Side-chain swaps in an antibody Fv against an S1-like domain

The target is an S1-like domain-containing protein from Verrucomicrobiales, or possibly one domain of it: MFDDPPVRTIATIEKPVGPNLYHAALPNGKIVIAHLSKPLLEEQTTFEAGQQVHVELTPYDFDTARIMRLA

The starting binder is an antibody Fv: VH: QVQLQESGPGLVKPSETLSLTCTVSGGSDDDARYSWIRQPPGKGLEWIGYIFDNGRTVYNPSLKSRVTISVDTAKNQFSLNLNSVTAADTAVYYCARRGQEQNKKKRTATIKVVWGQGTPVTVSS VL: DIVMTQSPLSLPVTPGEPASMSCRSSQSLDDDDGYNFIDWYLQKPGQSPQLLIYLNSLRASGVSDRFSGSGSGTNFTLKISRVEAEDVGVYYCMQSHYRTRTFGPGTKVDIK

Co-folded model of the target and the binder:
């Protein structure tokens, strides 16, 4: 079992930065590097600037997030 | 501009504790991750562990029983203690900082990793 | 425990030509689906390592666009489109997906 659950929040897509990677803004204005979750990757989902997405953050990498779904 | 410098004794006797300090100068943010990495002579890199400003640590499982990493945020330093050393612990020891440079106007971020120059440590009688 | 391997361990190169090297993890770092992340570092002779690529494919600040990273699952590739003399050194991959970090053994790049 994991000691801590992932932190869940909503982020706003800023722009793509690489294959399946985006800059996204957290509610506090911090920019993180967000990557597609497996379901989104399999669907070949893309996002555009301004879209809001549900993300998970791990306590081990404060500057990356996993995109779970469109909010 | 962030700079890192390792310091500590270059010679340690077997069975004793290796103690190193890394001094961080220049800009900092509280989300940075501070690492120790070593390189035995003529060999590859081995990650030892990392620490965050809040004191949370993660260690290489092969070294975990002997290693302690600590941080002193007031002094902008983090330290390595490696207990019960042997000749196999002879290496160059590096500290490194992984942080994020935010550009609020462009709404972008970049990962930056800065390494110290490394400090050689010999374990010998 | 994750073991990272690299091939080739020694890579002689000719300036002006492309070069390619690979990195493998002993198991899928999440699923065999492309969530796995590695970083690439270069250690030039007599220097500390420097970050080249993070998150499989993103170039670090100041890194030439001659360097590109790709891969997913357990297999990752670093390519140099046109080798220059300054590219000599040892290239290490490092898994950065789990809590812990693991370096590969390195690929030593030398001019022929």
């Amino acid at each position: 079992m994991f000691d801590d659950p992932p932190v869940r929040t909503i982020a706003t897509i800023e722009k793509p930065v690489g294959p399946n990677l985006y800059h996204a803004a957290l509610p506090n204005g911090k920019i993180v590097i967000a990557h597609l979750s497996k379901p989104l990757l399999e669907e070949q989902t893309t996002f555009e600037a301004g879209q809001q997405v549900h993300v998970e953050l791990t306590p081990y990498d404060f500057d990356t997030a996993r995109i779970m779904r469109l909010a | 501009q962030v700079q890192l410098q390792e310091s500590g004794p270059g010679l340690v006797k077997p069975s004793e504790t290796l103690s190193l300090t890394c001094t961080v100068s220049g800009g900092s943010d509280d989300d940075a991750r501070y690492s120790w990495i070593r390189q035995p002579p003529g060999k590859g890199l081995e990650w030892i562990g990392y620490i965050f400003d809040n004191g949370r640590t993660v260690y290489n499982p092969s070294l975990k029983s002997r290693v302690t990493i600590s941080v002193d945020t007031a002094k902008n330093q983090f330290s390595l203690n490696l207990n019960s050393v042997t000749a196999a612990d002879t290496a160059v020891y590096y500290c490194a900082r992984r942080g994020q440079e935010q550009n609020k106007k462009k709404r972008t971020a970049t990962i930056k990793v800065v390494w110290g120059q490394g400090t050689p440590v010999t374990v010998s009688s | 425990d994750i073991v990272m391997t690299q091939s080739p361990l020694s890579l002689p190169v000719t300036p002006g030509e492309p070069a390619s090297m690979s990195c493998r993890s002993s198991q899928s770092l999440d699923d065999d689906d492309g969530y796995n992340f590695i970083d690439w570092y270069l250690q030039k002779p007599g220097q500390s390592p420097q970050l080249l690529i993070y998150l499989n494919s993103l170039r670090a600040s100041g890194v030439s666009d001659r360097f590109s990273g790709s891969g997913s699952g357990t297999n990752f590739t670093l390519k140099i489109s046109r080798v220059e003399a300054e590219d000599v050194g040892v290239y290490y991959c490092m898994q950065s997906h789990y809590r812990t970090r693991t370096f590969g053994p390195g690929t030593k790049v030398d001019i022929k």

Numbering is sequential along each chain and follows no antibody scheme. The site spans target strands bearing Val17, Leu21, His23, Ile31, Ile33 and His35, and an acidic, aromatic loop from Tyr60 to Thr64. At the start, heavy-chain CDR-H3 reaches across both, CDR-H1 and CDR-H2 meet the loop, and much of the light-chain contact falls around target Ile33 and His35.

All structures here are computed, and every effect on binding is a judgement drawn from the predicted interface, with nothing measured. Each round makes one swap in the parent sequence, the best design up to that point, and is compared with it.

Round 1. Heavy-chain R98T is worth a look, because it is predicted to impair binding severely. In CDR-H3, Arg98 forms salt bridges with target Asp61 and Asp63, whereas the short, neutral threonine only grazes target Phe62. The salt bridges from heavy-chain Asp31 to target Lys30 and from light-chain Arg101 to target Asp61 also go. The acidic loop appears to need a positive charge with long reach, and Arg98 stays.

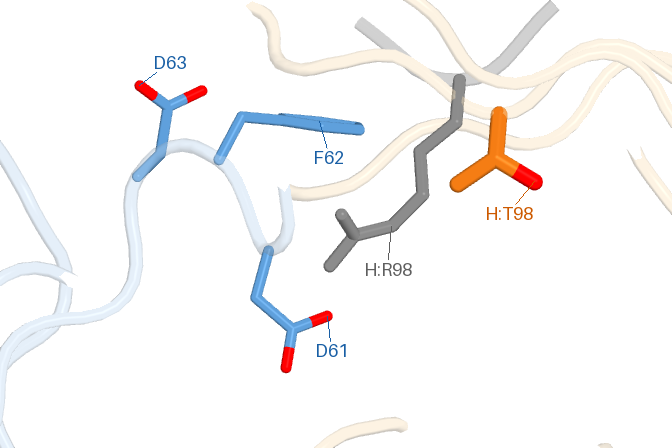
Heavy-chain R98T beside target Asp61, Phe62 and Asp63, with the old side chain in gray, the new one in orange and target residues in blue. Here and below, any dashes link polar atoms that lie close in one sampled model; the text goes by what most predictions agree on, which may be fewer bonds.

Round 2. With heavy-chain Q102S introduced, predicted affinity rises. Glutamine and serine at this CDR-H3 position both rest against target Ile31 and hydrogen-bond to its backbone, so the differences lie elsewhere. Heavy-chain Arg33 gains a salt bridge with target Asp63, and heavy-chain Lys104 and Arg107 settle against target Gly29 and Ile31, respectively. Some contacts lapse, including the bridge from heavy-chain Asp31 to target Lys30. The smaller side chain may let CDR-H3 seat better while keeping its hydrogen bond. Q102S joins the parent sequence.

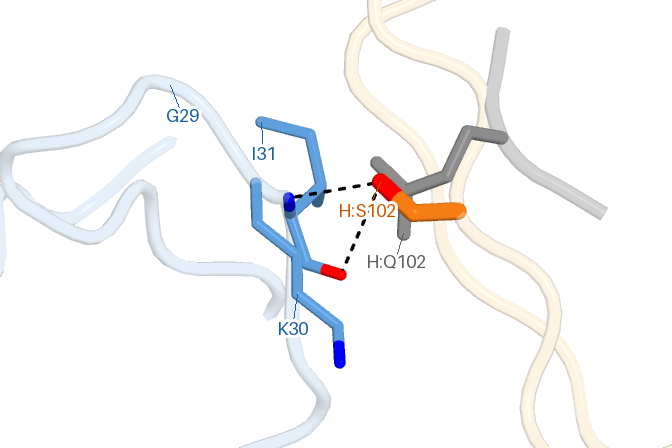
Heavy-chain Q102S with target Gly29, Lys30 and Ile31.

Round 3. Note on light-chain Y35V: predicted binding goes down. Tyr35 in CDR-L1 lies against target Leu41, while valine meets target His35 instead. Light-chain Phe37 loses target Leu21 and light-chain Leu55 loses target Ile33, although other neighbours gain contacts. A short, branched side chain probably cannot preserve the packing that the ring supports. The swap is dropped.

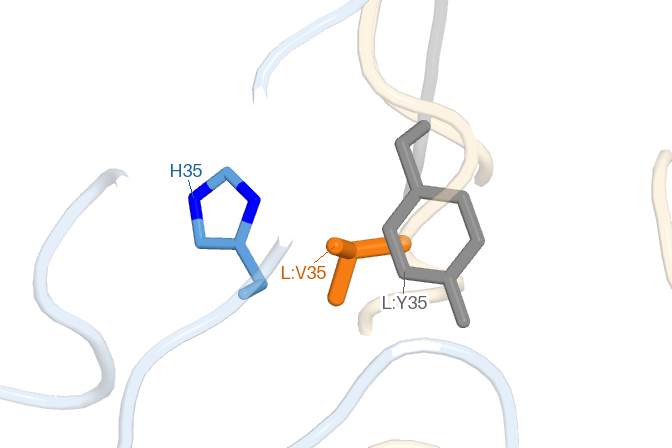
Light-chain Y35V near target His35, with the old binder laid onto the new pose.

Round 4. Assessed for binding to the target, the light-chain D31E variant is predicted to bind about as strongly as the parent sequence. Neither acid makes a lasting target contact from this CDR-L1 position, which plausibly explains why the extra methylene matters so little. A hydrogen bond appears between heavy-chain Arg56 and target Tyr60 without evident benefit. The parent sequence keeps its aspartate.

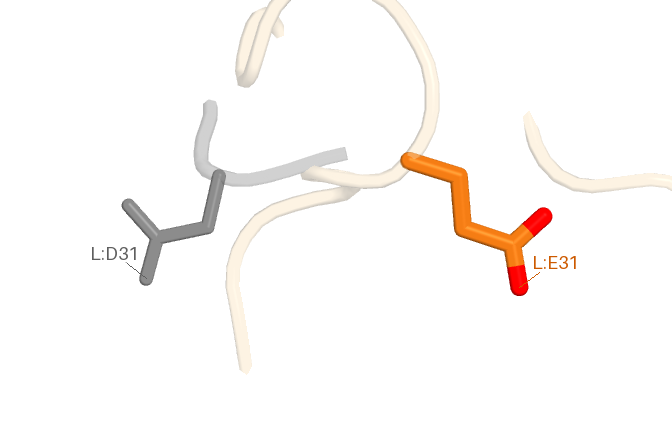
Light-chain D31E, with no target residue close enough to be drawn.

Round 5. Heavy-chain R107Q merits a look, because it weakens modelled binding. Arg107 in CDR-H3 lies along target Glu14 and Ile31 and forms a salt bridge with the glutamate. Glutamine still touches Glu14 and hydrogen-bonds to it, but gives up both the charge pairing and Ile31. A neutral hydrogen bond seems an incomplete substitute, so the arginine is retained.

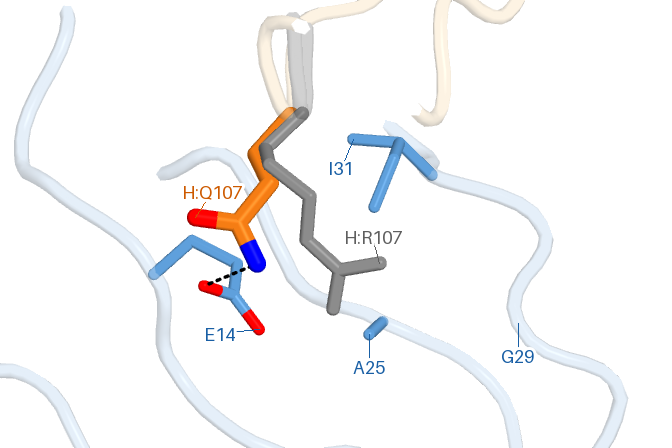
Heavy-chain R107Q with target Glu14, Ala25, Gly29 and Ile31.

Round 6. With light-chain S57M in place, computed affinity falls sharply. Ser57 in CDR-L2 sits at the fringe of target Gly18, Pro19 and Leu21. Methionine makes a fuller contact with Pro19, and no other contact changes. The contacts do not explain so large a loss, though there may be little room for a long side chain here. Serine stays.

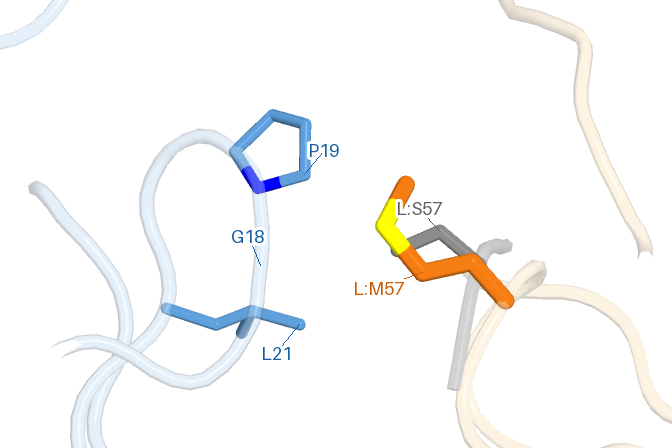
Light-chain S57M with target Gly18, Pro19 and Leu21.

Round 7. Note on light-chain L58F: predicted binding goes far down. Leu58 in CDR-L2 covers a hydrophobic patch formed by target Val17 and Leu21. The phenylalanine variant cannot be placed reliably on the target, so its contacts are unknown. One possibility is that a larger, rigid ring fits this patch poorly despite being hydrophobic. The parent sequence is unchanged.

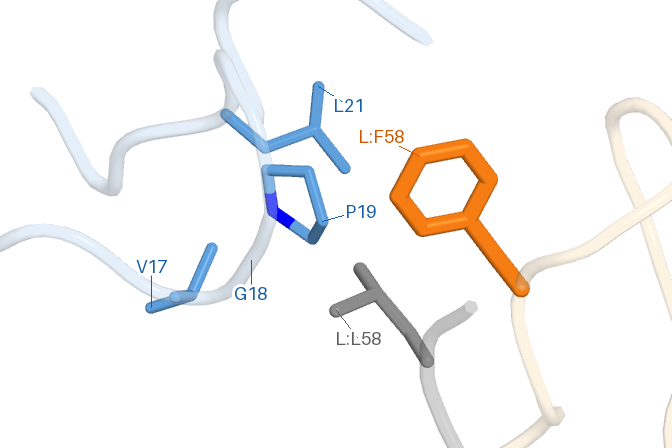
Light-chain L58F with target Val17, Gly18, Pro19 and Leu21.

Round 8. The light-chain Y35I variant is expected to bind much less strongly than the parent sequence. Isoleucine trades the tyrosine's contact with target Leu41 for target Leu21 and His35. As with valine, light-chain Phe37 comes away from target Leu21 and light-chain Leu55 from target Ile33. The shared pattern suggests that beta-branched residues here make their own contacts at their neighbours' expense. Tyrosine is kept.

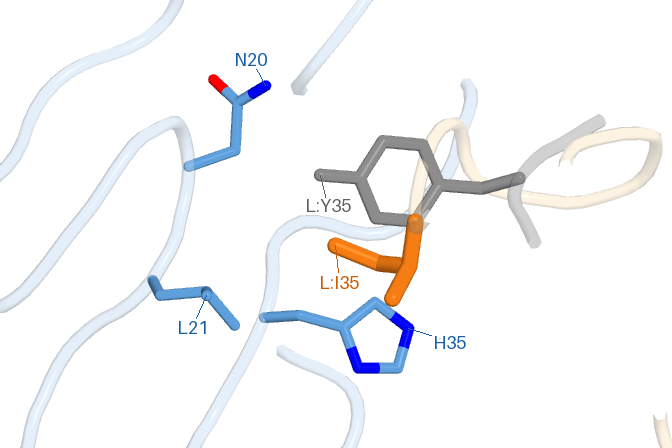
Light-chain Y35I near target Asn20, Leu21 and His35, with the old binder laid onto the new pose.

Round 9. Heavy-chain R98T is worth a second look, now alongside Q102S, because it again greatly impairs predicted binding. In this parent sequence Arg98 pairs with target Asp63, while threonine only brushes target Phe62 and Asp63. New packing by heavy-chain Val58 and light-chain Arg99 on target Tyr60 does not compensate. The same result in both backgrounds strengthens the case for the charge pair, and Arg98 remains.

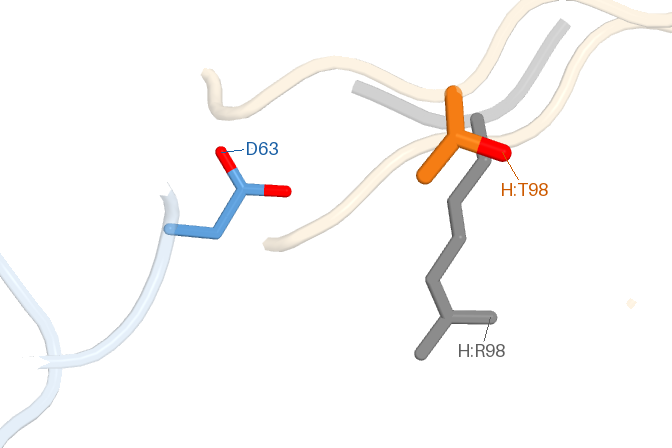
Heavy-chain R98T with target Asp63.

Round 10. With heavy-chain R56W introduced, predicted affinity drops steeply. Arg56 in CDR-H2 forms a salt bridge with target Asp4 and leans on target Tyr60. Tryptophan could in principle stack on a tyrosine, but it has no charge to offer the aspartate. The variant yields no trustworthy bound arrangement, so that explanation is tentative. The swap is set aside.

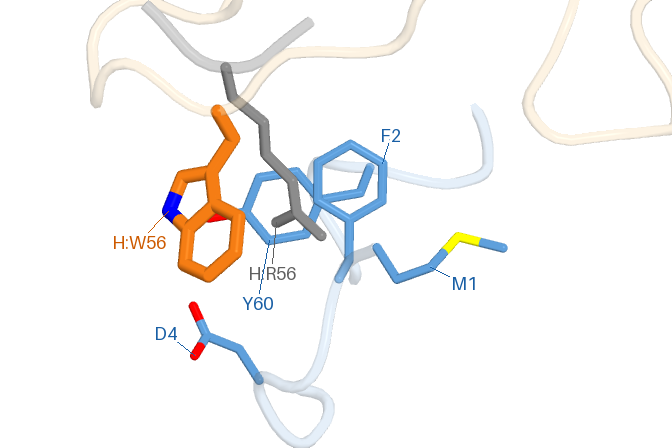
Heavy-chain R56W with target Met1, Phe2, Asp4 and Tyr60.

Round 11. Note on heavy-chain R56L: computed binding goes down by a wide margin. Leucine finds target Phe2, but loses the arginine's hold on target Asp4 and Tyr60. A hydrophobic contact near the target's N-terminus apparently cannot replace a side chain that supplies charge and packing together. Arg56 stays.

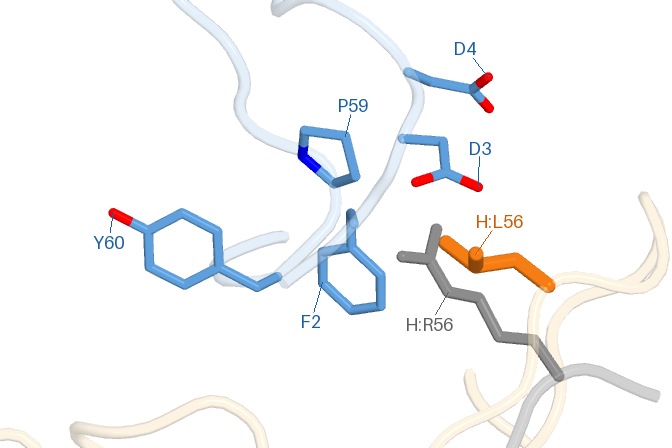
Heavy-chain R56L with target Phe2, Asp3, Asp4, Pro59 and Tyr60.

Round 12. Assessed against the parent sequence, the heavy-chain R56V variant is predicted to bind far more weakly. Its placement is too uncertain to say what replaces the contacts with target Asp4 and Tyr60. Large, medium and small hydrophobic residues all fare badly here, which points to the loss of arginine's charge and reach as the likely common cause. Valine is not carried forward.

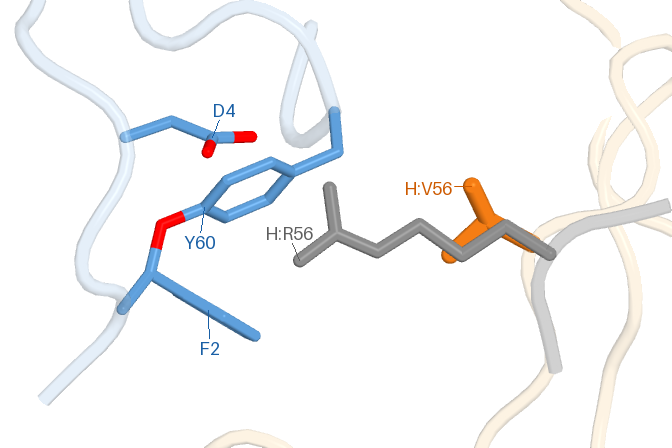
Heavy-chain R56V near target Phe2, Asp4 and Tyr60, with the variant laid onto the earlier design's pose.

Round 13. Light-chain L58I deserves a look, because it leaves predicted binding about where it is. Leucine touches target Val17 and Leu21, and isoleucine keeps only Leu21. Elsewhere, heavy-chain Gln100 gains a hydrogen bond to the backbone of target Asp63 and light-chain Arg99 meets target Tyr60, while heavy-chain Arg107 leaves target Ile31. Taken with L58F, this suggests that the patch suits an aliphatic residue of leucine's size. The parent sequence keeps Leu58.

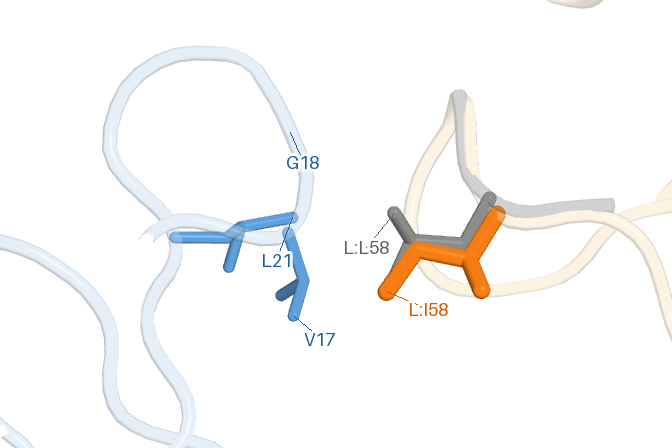
Light-chain L58I with target Val17, Gly18 and Leu21.

Round 14. With light-chain Y54W introduced, modelled affinity falls a long way. This framework tyrosine only skims target Ile33, whereas tryptophan presses on target Ile33, Asp63 and Thr64. Some neighbours gain contacts too, but heavy-chain Arg33 loses its salt bridge with target Asp63, and light-chain Phe37 and Leu55 lose target Leu21 and Ile33, respectively. The new ring appears to disturb interactions worth more than those it adds. Tyr54 stays.

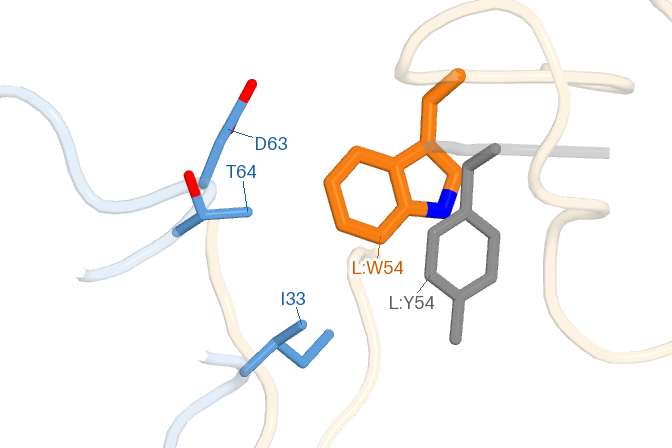
Light-chain Y54W with target Ile33, Asp63 and Thr64.

Round 15. Note on heavy-chain Q100L: predicted binding goes up. Gln100 in CDR-H3 hovers between the target strand from Lys30 to Ile33 and target Phe62 and Asp63, engaging neither side firmly. Leucine packs against target Val32 and Ile33. Heavy-chain Asp31 also regains its salt bridge with target Lys30, and heavy-chain Lys104 hydrogen-bonds to the backbone of target Asn28. A nonpolar side chain probably suits this strand better than an underused amide. Q100L joins Q102S in the parent sequence.

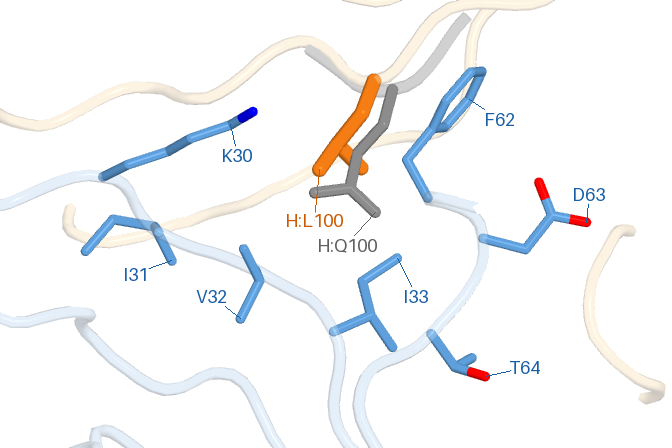
Heavy-chain Q100L with target Lys30 to Ile33 and Phe62 to Thr64.

Round 16. The light-chain Y54D variant is computed to bind far less strongly than the parent sequence. Tyrosine's direct contribution is still just a glancing contact with target Ile33, and the aspartate variant gives no dependable structure of the complex. Since both a larger ring and a small acid do poorly, tyrosine may matter by shaping the surrounding binder surface. The swap is dropped.

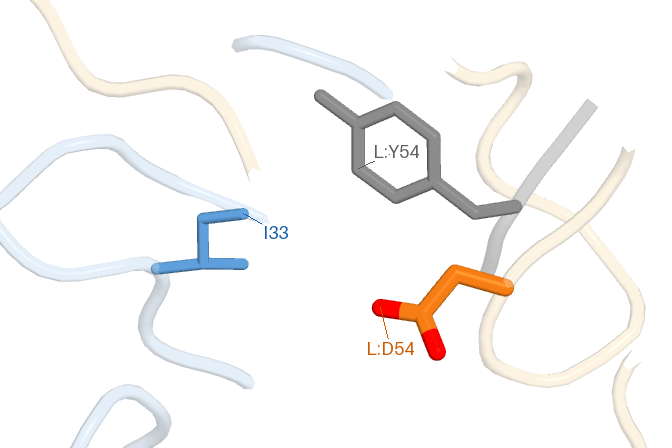
Light-chain Y54D with target Ile33.

Round 17. Light-chain F37Y is worth a look, because it is predicted to impair binding. Phe37 in CDR-L1 nestles among target Leu21, His35 and Thr64. Tyrosine stays on His35 and adds a hydrogen bond to it, but loses Leu21 and Thr64, and heavy-chain Arg33 no longer pairs with target Asp63. Accommodating the hydroxyl seems to cost more than the hydrogen bond returns. Phenylalanine is kept.

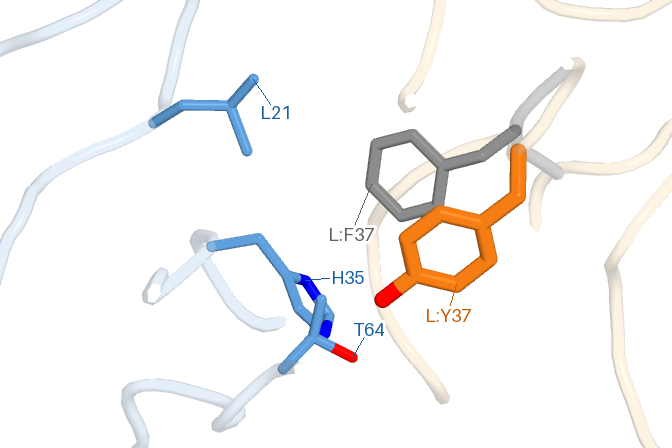
Light-chain F37Y with target Leu21, His35 and Thr64.

The best design overall carries heavy-chain Q100L/Q102S and the original light chain. It is predicted to bind far better than the start, and its interface is modelled with confidence.

Its sequence is: VH: QVQLQESGPGLVKPSETLSLTCTVSGGSDDDARYSWIRQPPGKGLEWIGYIFDNGRTVYNPSLKSRVTISVDTAKNQFSLNLNSVTAADTAVYYCARRGLESNKKKRTATIKVVWGQGTPVTVSS VL: DIVMTQSPLSLPVTPGEPASMSCRSSQSLDDDDGYNFIDWYLQKPGQSPQLLIYLNSLRASGVSDRFSGSGSGTNFTLKISRVEAEDVGVYYCMQSHYRTRTFGPGTKVDIK

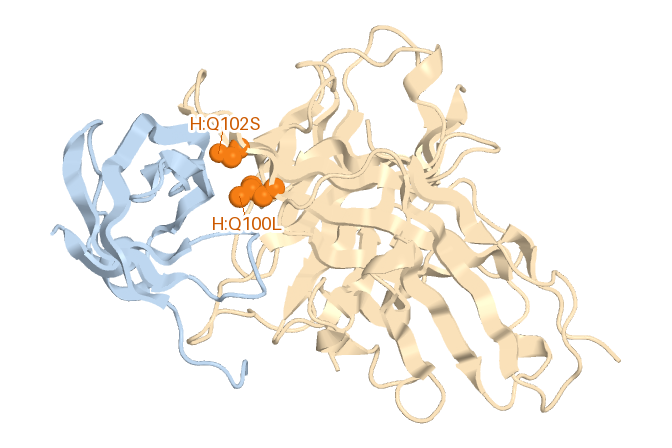
The whole final complex, with the target in pale blue, the binder in pale orange and the side chains changed by heavy-chain Q100L/Q102S as orange spheres.

Against this target, the predictions favor long, positively charged side chains facing the acidic residues. Heavy-chain Arg98 pairs with target Asp63, heavy-chain Arg56 with target Asp4, and heavy-chain Arg107 with target Glu14. Every neutral replacement tried lowers predicted binding, most severely at heavy-chain positions 98 and 56. Along the target strand from Ile31 to Ile33, the predictions favor a hydrophobic leucine at heavy-chain position 100 and a small serine that can hydrogen-bond to the target backbone at heavy-chain position 102.

On the light-chain side, they favor nonpolar packing of closely matched size: phenylalanine at position 37 against target Leu21, His35 and Thor64, and leucine or isoleucine at position 58 against target Leu21. Light-chain Tyr35, Tyr54 and Ser57 are best kept, even though the last two make little direct contact. The light-chain changes to avoid are beta-branched residues at 35, an added hydroxyl at 37, tryptophan or aspartate at 54, methionine at 57 and phenylalanine at 58. A new contact is no guarantee of better predicted binding, and should be weighed against the salt bridges and packing that its neighbours lose.